# Nanobody substitutions against ribosomal protein uL15

The target was a uL15 family ribosomal protein from Enterobacteriaceae.

Target sequence, possibly a single domain: FKSLTLKYNAEITLSDLQGLAGEEIDVSTLKAVGLVPQLAKSVKVILSGAIERKVTLKGVNATKGAKAAIEAAGGSVA

Starting nanobody, numbered sequentially along the chain: QVQLQESGGGLVQAGGSLRLSCAASGTVSDDYTAGWYRQAPGKQREWVAGITIRGRTHYADFVKGRFTISRDNAKNTVFLQMNSLKPEDTAVYYCNRLDERDYDDNVPWGKGTQVTVSS

Here is the predicted structure of the unmutated complex.
Amino acid sequence: FKSLTLKYNAEITLSDLQGLAGEEIDVSTLKAVGLVPQLAKSVKVILSGAIERKVTLKGVNATKGAKAAIEAAGGSVA
Amino acid sequence: QVQLQESGGGLVQAGGSLRLSCAASGTVSDDYTAGWYRQAPGKQREWVAGITIRGRTHYADFVKGRFTISRDNAKNTVFLQMNSLKPEDTAVYYCNRLDERDYDDNVPWGKGTQVTVSS
């Protein structure tokens, strides 16, 4: 088996969020657009790239820095 | 390493105005996001306004056009102009500011500035 642990714990960037449609983003949304593997159990947004639009994360984690950047763009992390 | 200092708070009558400042010192970058938050006694801290790296501004719904966030990079300062203040705006106001540095584990916060709006 290739490492299934990497498939379970996905990371995405602020730039990944910037490129998505829709304000509410959850793990299902991320799987549907192909940003995370179908087996992903946790997803974390890291402070990389930039976000300029409002997003609301549901069931998606963020580092402290990514959370602050998301909030600066009017978004939130549930 | 960035250090932040809020200032400009005080006592003001309802309907009045205040301008808050968030001065940054230390190692600073012009490519940053910043935010203003507030916390009233017994309540959770809530987001008020933000400015993105590209300078886009965003506001909480309760602001309703009364506040304006801005920045002056020559002074390394972020501002919150607060107009038409209401007693409900009474809180300690905090800023944060972060860039691409190693802030993922430790977001810098200021110590806060008290805003008190009397009726």

Every structure, gain, loss and neutral effect described here was estimated by computation rather than measured.

## Design 1

Together, p.Ile53Asn, p.Arg54Asn (both CDR2) and p.Asp104Tyr (CDR3) were predicted to be severely damaging. In the starting design, Ile53 grazed the target, Arg54 lay against target Glu52 and hydrogen-bonded to it through the binder backbone, and Asp104 bonded to target Thr63 and the Leu47 backbone. The variant could not be placed reliably, leaving the cause unresolved.

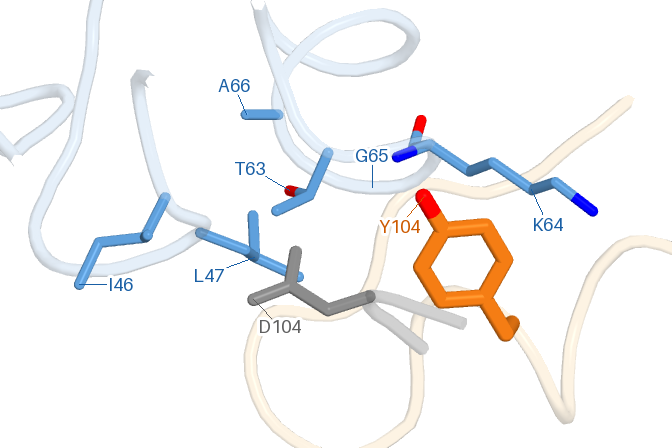
Overlay of p.Asp104Tyr on the earlier pose, with the old side chain gray, the new one orange and target residues, including Leu47 and Thr63, blue. Each close-up shows one of several predicted models, with close polar atoms joined by dashes; a bond that most other predictions lack is treated as absent in the text.

## Design 2

The calculation strongly disfavored p.Arg56Ser and p.His58Tyr in CDR2 with p.Leu98Ile in CDR3. Arg56 had rested on target Glu52, His58 on target Ala73 and Gly74, and Leu98 on target Gly65 and Ala68. No dependable binding mode emerged to show which change mattered.

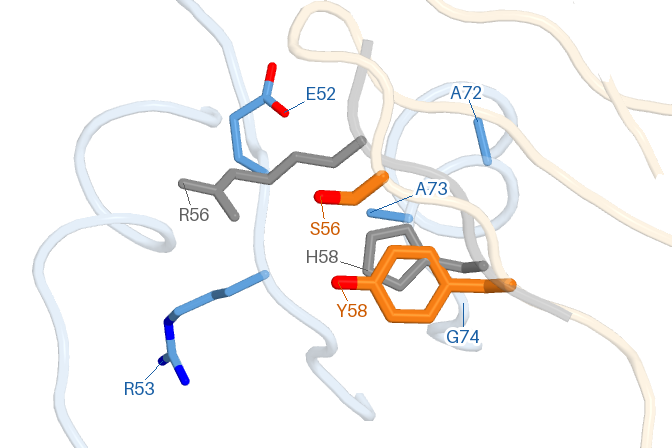
View of p.His58Tyr and p.Arg56Ser near target Glu52, Ala73 and Gly74.

## Design 3

Alone, p.Ile53Thr was predicted to be neutral, and the starting design remained the incumbent. Isoleucine had only brushed target Ala50 and Glu52, while threonine bonded to Glu52 through its own backbone. A large hydrophobic side chain seemed unnecessary here.

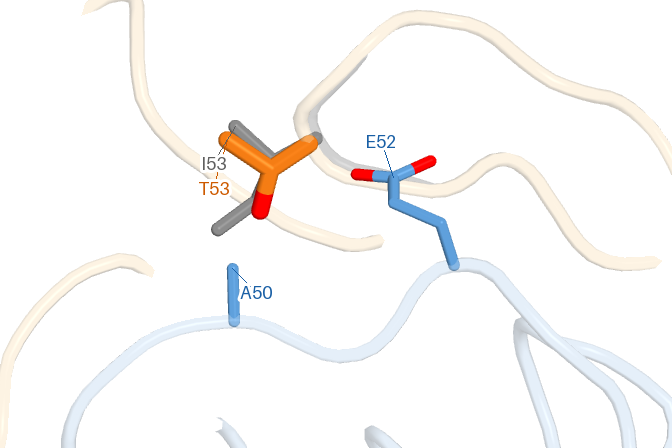
View of p.Ile53Thr with target Ala50 and Glu52.

## Design 4

Combining p.Arg54Ser with the CDR3 substitutions p.Asn96Thr and p.Tyr103Asp was predicted to be tolerated, without displacing the incumbent. Ser54 kept the backbone bond to target Glu52 and replaced arginine's packing with side-chain hydrogen bonding. Positions 96 and 103 lost marginal contacts. Binder Glu100 gained a bond to the target backbone at Gly49, as did Asp104 at Gly65 and Ala66, while Leu98 left target Ala68. These shifts may have offset one another.

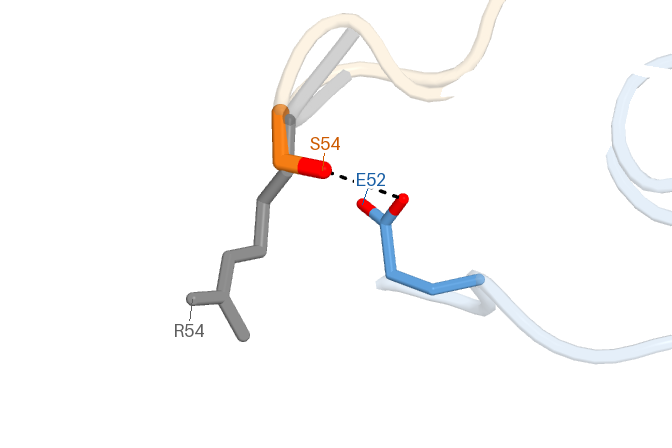
View of p.Arg54Ser with target Glu52.

## Design 5

On its own, p.His58Tyr was predicted to be advantageous, and this design became the incumbent. Both rings lay against target Ala73 and Gly74, but histidine bonded to the Ala73 backbone and tyrosine to that of Glu52. The longer side chain plausibly let a hydroxyl reach this target loop while preserving the packing. The failure of design 2 therefore probably involved its other substitutions.

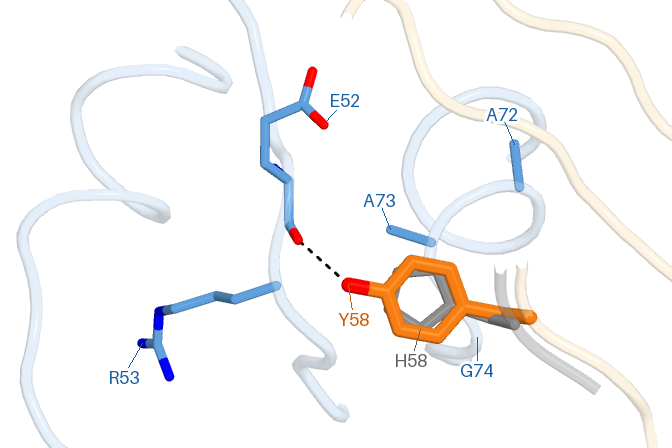
View of p.His58Tyr with target Glu52, Ala73 and Gly74.

## Design 6

The pair p.Arg56Lys and p.Leu98Gln was predicted to be highly deleterious, with no trustworthy placement. In the incumbent, Arg56 touched target Glu52 and bonded to its backbone. Lysine kept the charge but lacked arginine's spread of hydrogen-bond donors, and glutamine put a polar amide where Leu98 had covered target Gly65 and Ala68. Either could have been responsible.

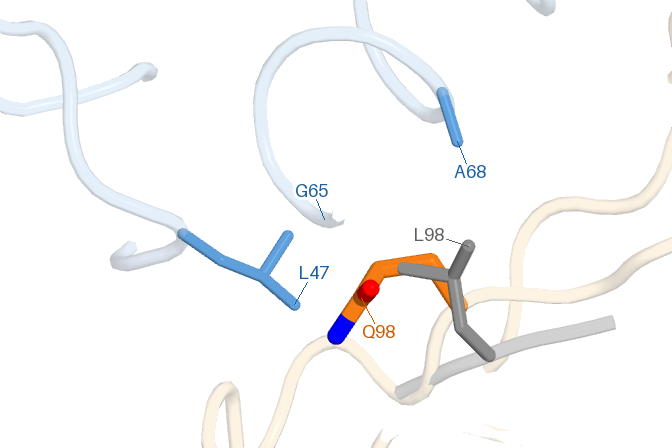
Overlay of p.Leu98Gln on the earlier pose, near target Leu47, Gly65 and Ala68.

## Design 7

With p.Ile51Val in CDR2 and p.Leu98Met, the nanobody was expected to be a much weaker binder. Binder Ile51 had merely skimmed target Ala72, whereas Leu98 sat directly on the target helix. The variant's position was uncertain. Methionine may have fitted that surface poorly, though valine could also have unsettled CDR2.

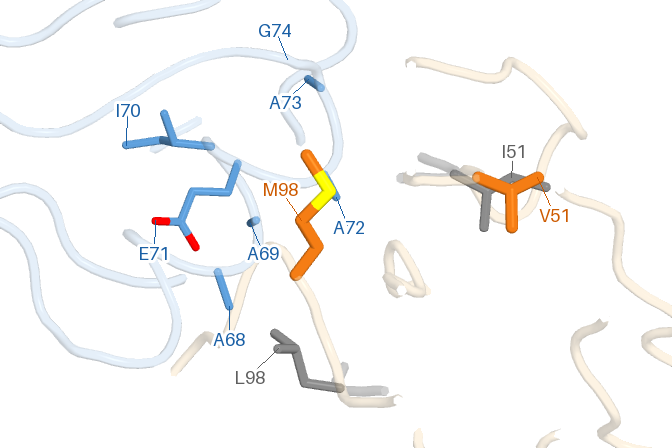
Overlay of p.Leu98Met and p.Ile51Val on the earlier pose, near target Ala68, Ala69 and Ala72.

## Design 8

Pairing p.Ile53Val with p.Tyr58Met was heavily disfavored by the calculation and gave no credible complex. Ile53 had bonded to target Glu52 through the binder backbone, which valine could in principle also do. Methionine lacked both the ring and the hydroxyl of Tyr58, making it the likelier, though unisolated, cause.

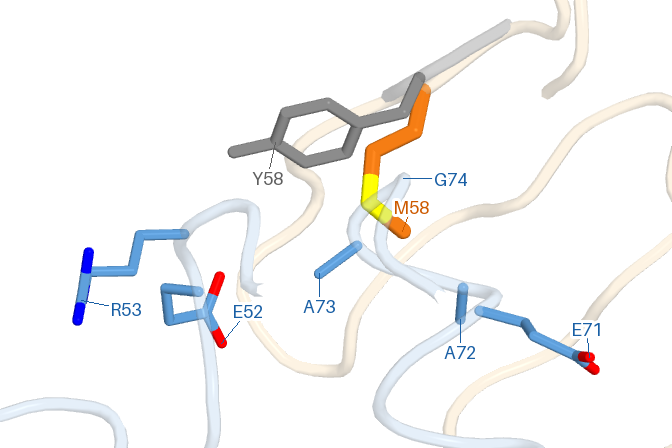
Overlay of p.Tyr58Met on the earlier pose, near target Glu52, Ala73 and Gly74.

## Design 9

The substitutions p.Arg54Ile and p.Leu98Asn were predicted to be very damaging, and the binding mode became unreliable. They put a hydrophobic residue beside acidic target Glu52 and a polar one where leucine had met target Gly65 and Ala68. Both were plausible chemical mismatches.

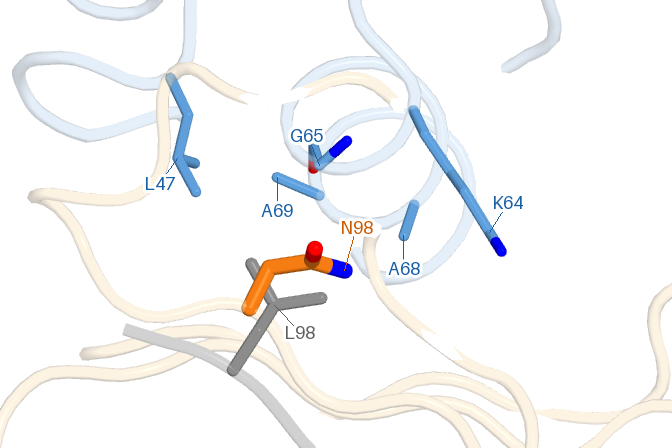
View of p.Leu98Asn with target Leu47, Gly65 and Ala68.

## Design 10

A design carrying p.Tyr58Phe, p.Tyr103Arg and p.Asp104Tyr was expected to be a weaker binder than the incumbent. Phe58 stayed against target Ala73 and Gly74 but, without a hydroxyl, lost the bond to Glu52. Position 103 remained peripheral. Tyr104 made no lasting contact, giving up aspartate's bonds to target Leu47, Thr63, Lys64 and Gly65. Lost hydrogen bonding at either 58 or 104 could explain the decline.

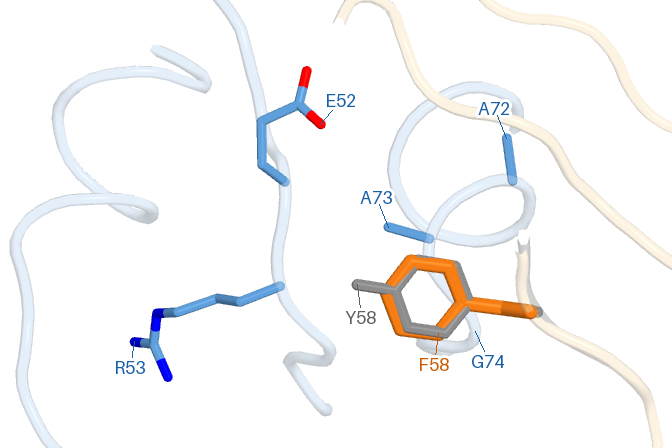
View of p.Tyr58Phe with target Glu52, Ala73 and Gly74.

## Design 11

The calculation strongly disfavored p.Asn96Ala with p.Asp104Val, and could not settle on a placement. Asn96 had scarcely reached target Ala68, while Asp104 was anchored around target Thr63. Valine's inability to form side-chain hydrogen bonds offered the simpler explanation, although it was not tested alone.

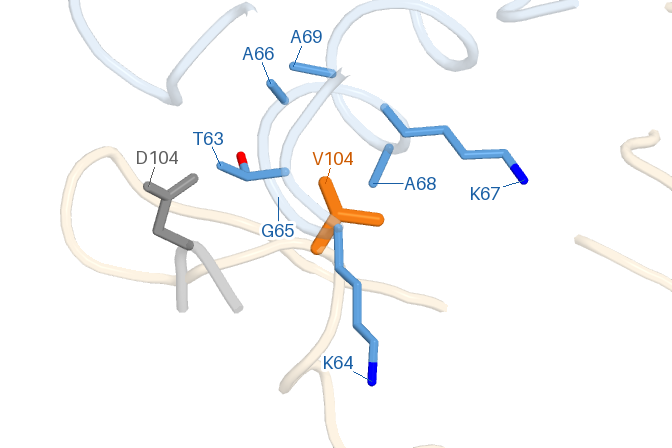
Overlay of p.Asp104Val on the earlier pose, near target Thr63, Lys64 and Gly65.

## Design 12

In CDR1, p.Asp31Asn and p.Ala34Ser were together predicted to be beneficial, and joined Tyr58 in the new incumbent. Position 31 had no persistent target contact before or after, and position 34 still only grazed target Ala72. The contacts did not explain the gain.

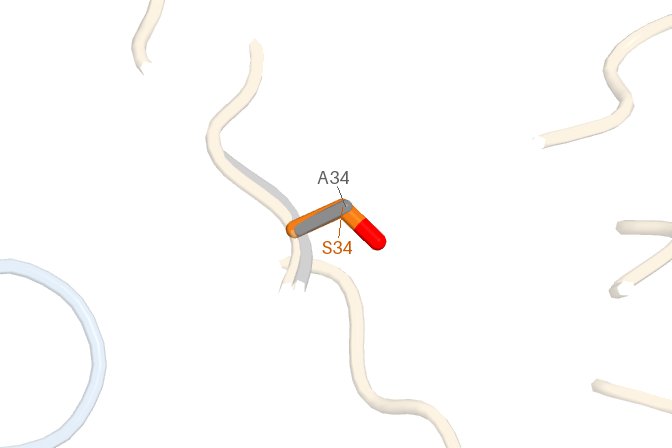
View of p.Ala34Ser, with no target residue close enough to be drawn.

## Design 13

Introducing p.Ser34Arg and p.Leu98Phe was predicted to be severely deleterious. Ser34 had lain just within reach of target Ala72, and Leu98 against target Gly65 and Ala68. Both replacements were bulkier and may have crowded this helix, but no reliable complex was available to confirm that.

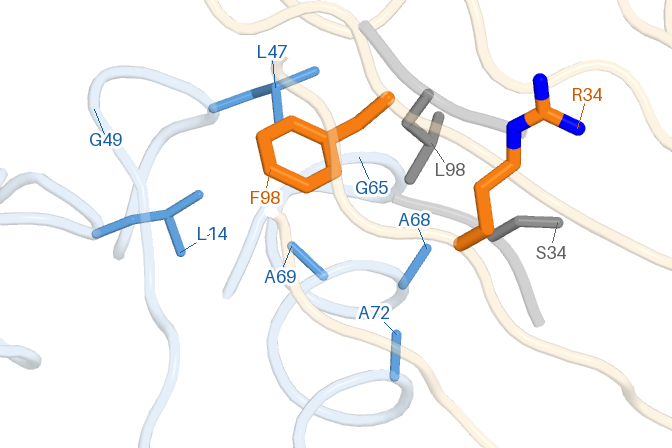
View of p.Leu98Phe and p.Ser34Arg near target Gly65, Ala68 and Ala72.

## Design 14

The single substitution p.Asp104Ser was predicted to be damaging. Aspartate had bonded to target Thr63 and the backbone of Leu47, Gly65 and Ala66, whereas serine held no stable contact. Binder Asp105 picked up target Thr63 and Lys64, apparently without fully compensating. A carboxylate suits the exposed backbone amides at the start of a helix, which may explain why serine here, and tyrosine and valine in earlier combinations, fared worse.

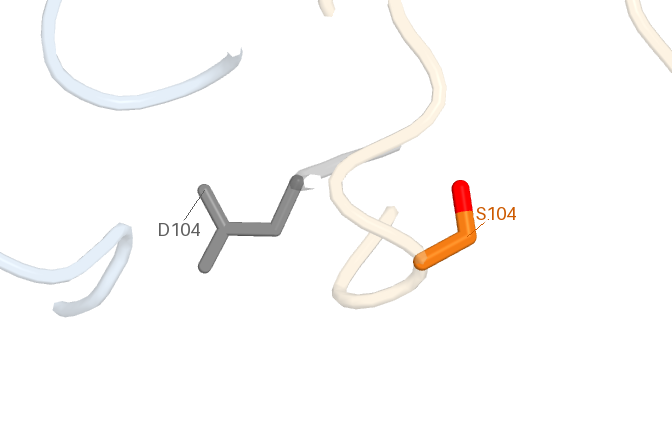
View of p.Asp104Ser with the old binder laid onto the new pose and no target residue close enough to be drawn.

## Design 15

The combination of p.Ile53Ala with p.Glu100Tyr and p.Tyr103Glu in CDR3 was favored by the calculation, and all three entered the incumbent. Glu100 had hardly reached target Leu47. Tyr100 nestled among target Leu14, Leu47, Ala50 and Ala69 and bonded to the target Ile51 backbone. Ala53 lost contact with target Ala50 but kept its backbone bond to Glu52, Glu103 was marginal, and binder Thr33 gained contact with target Ala69 and Ala72. An aromatic ring filling a hydrophobic patch was the likeliest source of the gain, though no design isolated it.

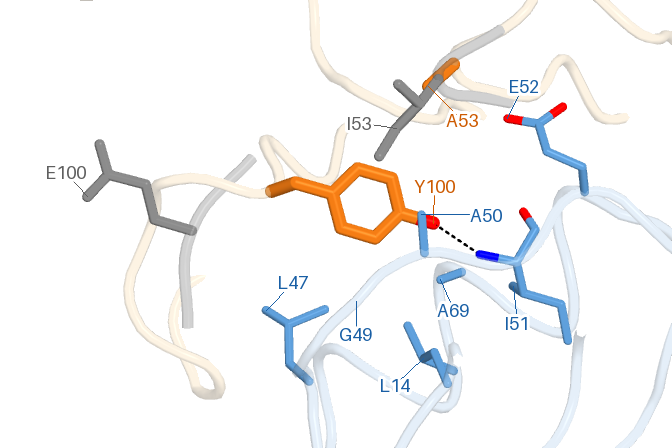
View of p.Glu100Tyr and p.Ile53Ala with target Leu14, Leu47, Ala50, Ile51, Glu52 and Ala69.

## Design 16

By itself, p.Leu98Val was predicted to be tolerated, and the incumbent kept leucine. Both residues contacted target Leu47, Gly65 and Ala68, so a smaller aliphatic side chain appeared sufficient in this background. Earlier failures involving position 98 all included other substitutions and did not establish a strict need for leucine.

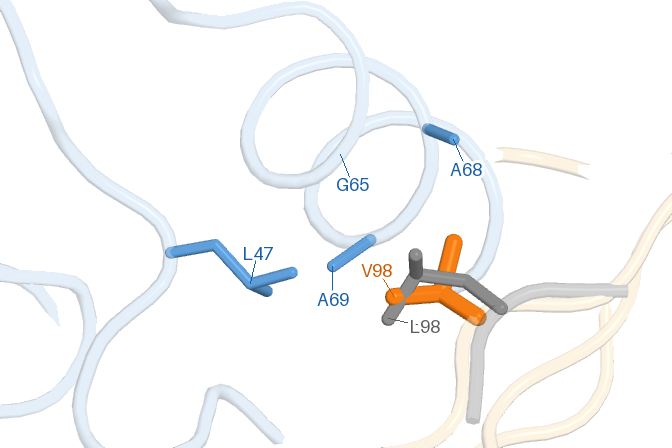
View of p.Leu98Val with target Leu47, Gly65 and Ala68.

## What the predictions favor

Design 15 was the best overall and was expected to be a much stronger binder than the start, with a confidently modelled interface. It carried p.Asp31Asn, p.Ala34Ser, p.Ile53Ala, p.His58Tyr, p.Glu100Tyr and p.Tyr103Glu.

Final sequence: QVQLQESGGGLVQAGGSLRLSCAASGTVSDNYTSGWYRQAPGKQREWVAGITARGRTYYADFVKGRFTISRDNAKNTVFLQMNSLKPEDTAVYYCNRLDYRDEDDNVPWGKGTQVTVSS

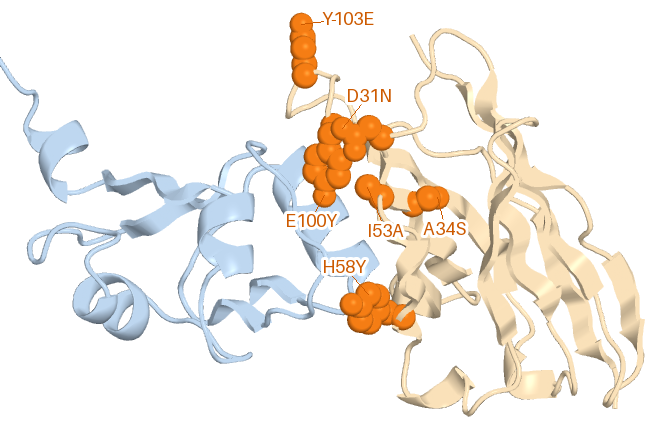
The whole final complex, with the target pale blue, the binder pale orange and side chains that differ from the start as orange spheres.

In CDR3, the predictions favored aspartate at 104 beside target Thr63, a compact aliphatic residue at 98, and tyrosine at 100 in the hydrophobic patch around target Leu14 and Leu47. In CDR2, they favored tyrosine at 58, with its ring over target Ala73 and Gly74 and its hydroxyl toward the Glu52 backbone.

Binder Thr52, Ala53, Arg54 and Arg56 surrounded target Glu52. Position 53 accepted small residues, and position 54 accepted serine in one combination. Framework Tyr37 and Trp47 bonded to target Glu71, and binder Thr33 and Val107 rested on the same helix, but none of these four was varied.

The clearest change to avoid was replacing Asp104. On weaker evidence from combined substitutions, the predictions also disfavored removing the ring or hydroxyl at 58, replacing Arg56, placing a hydrophobic residue at 54, adding bulk at 34, and putting polar or bulkier side chains at 98.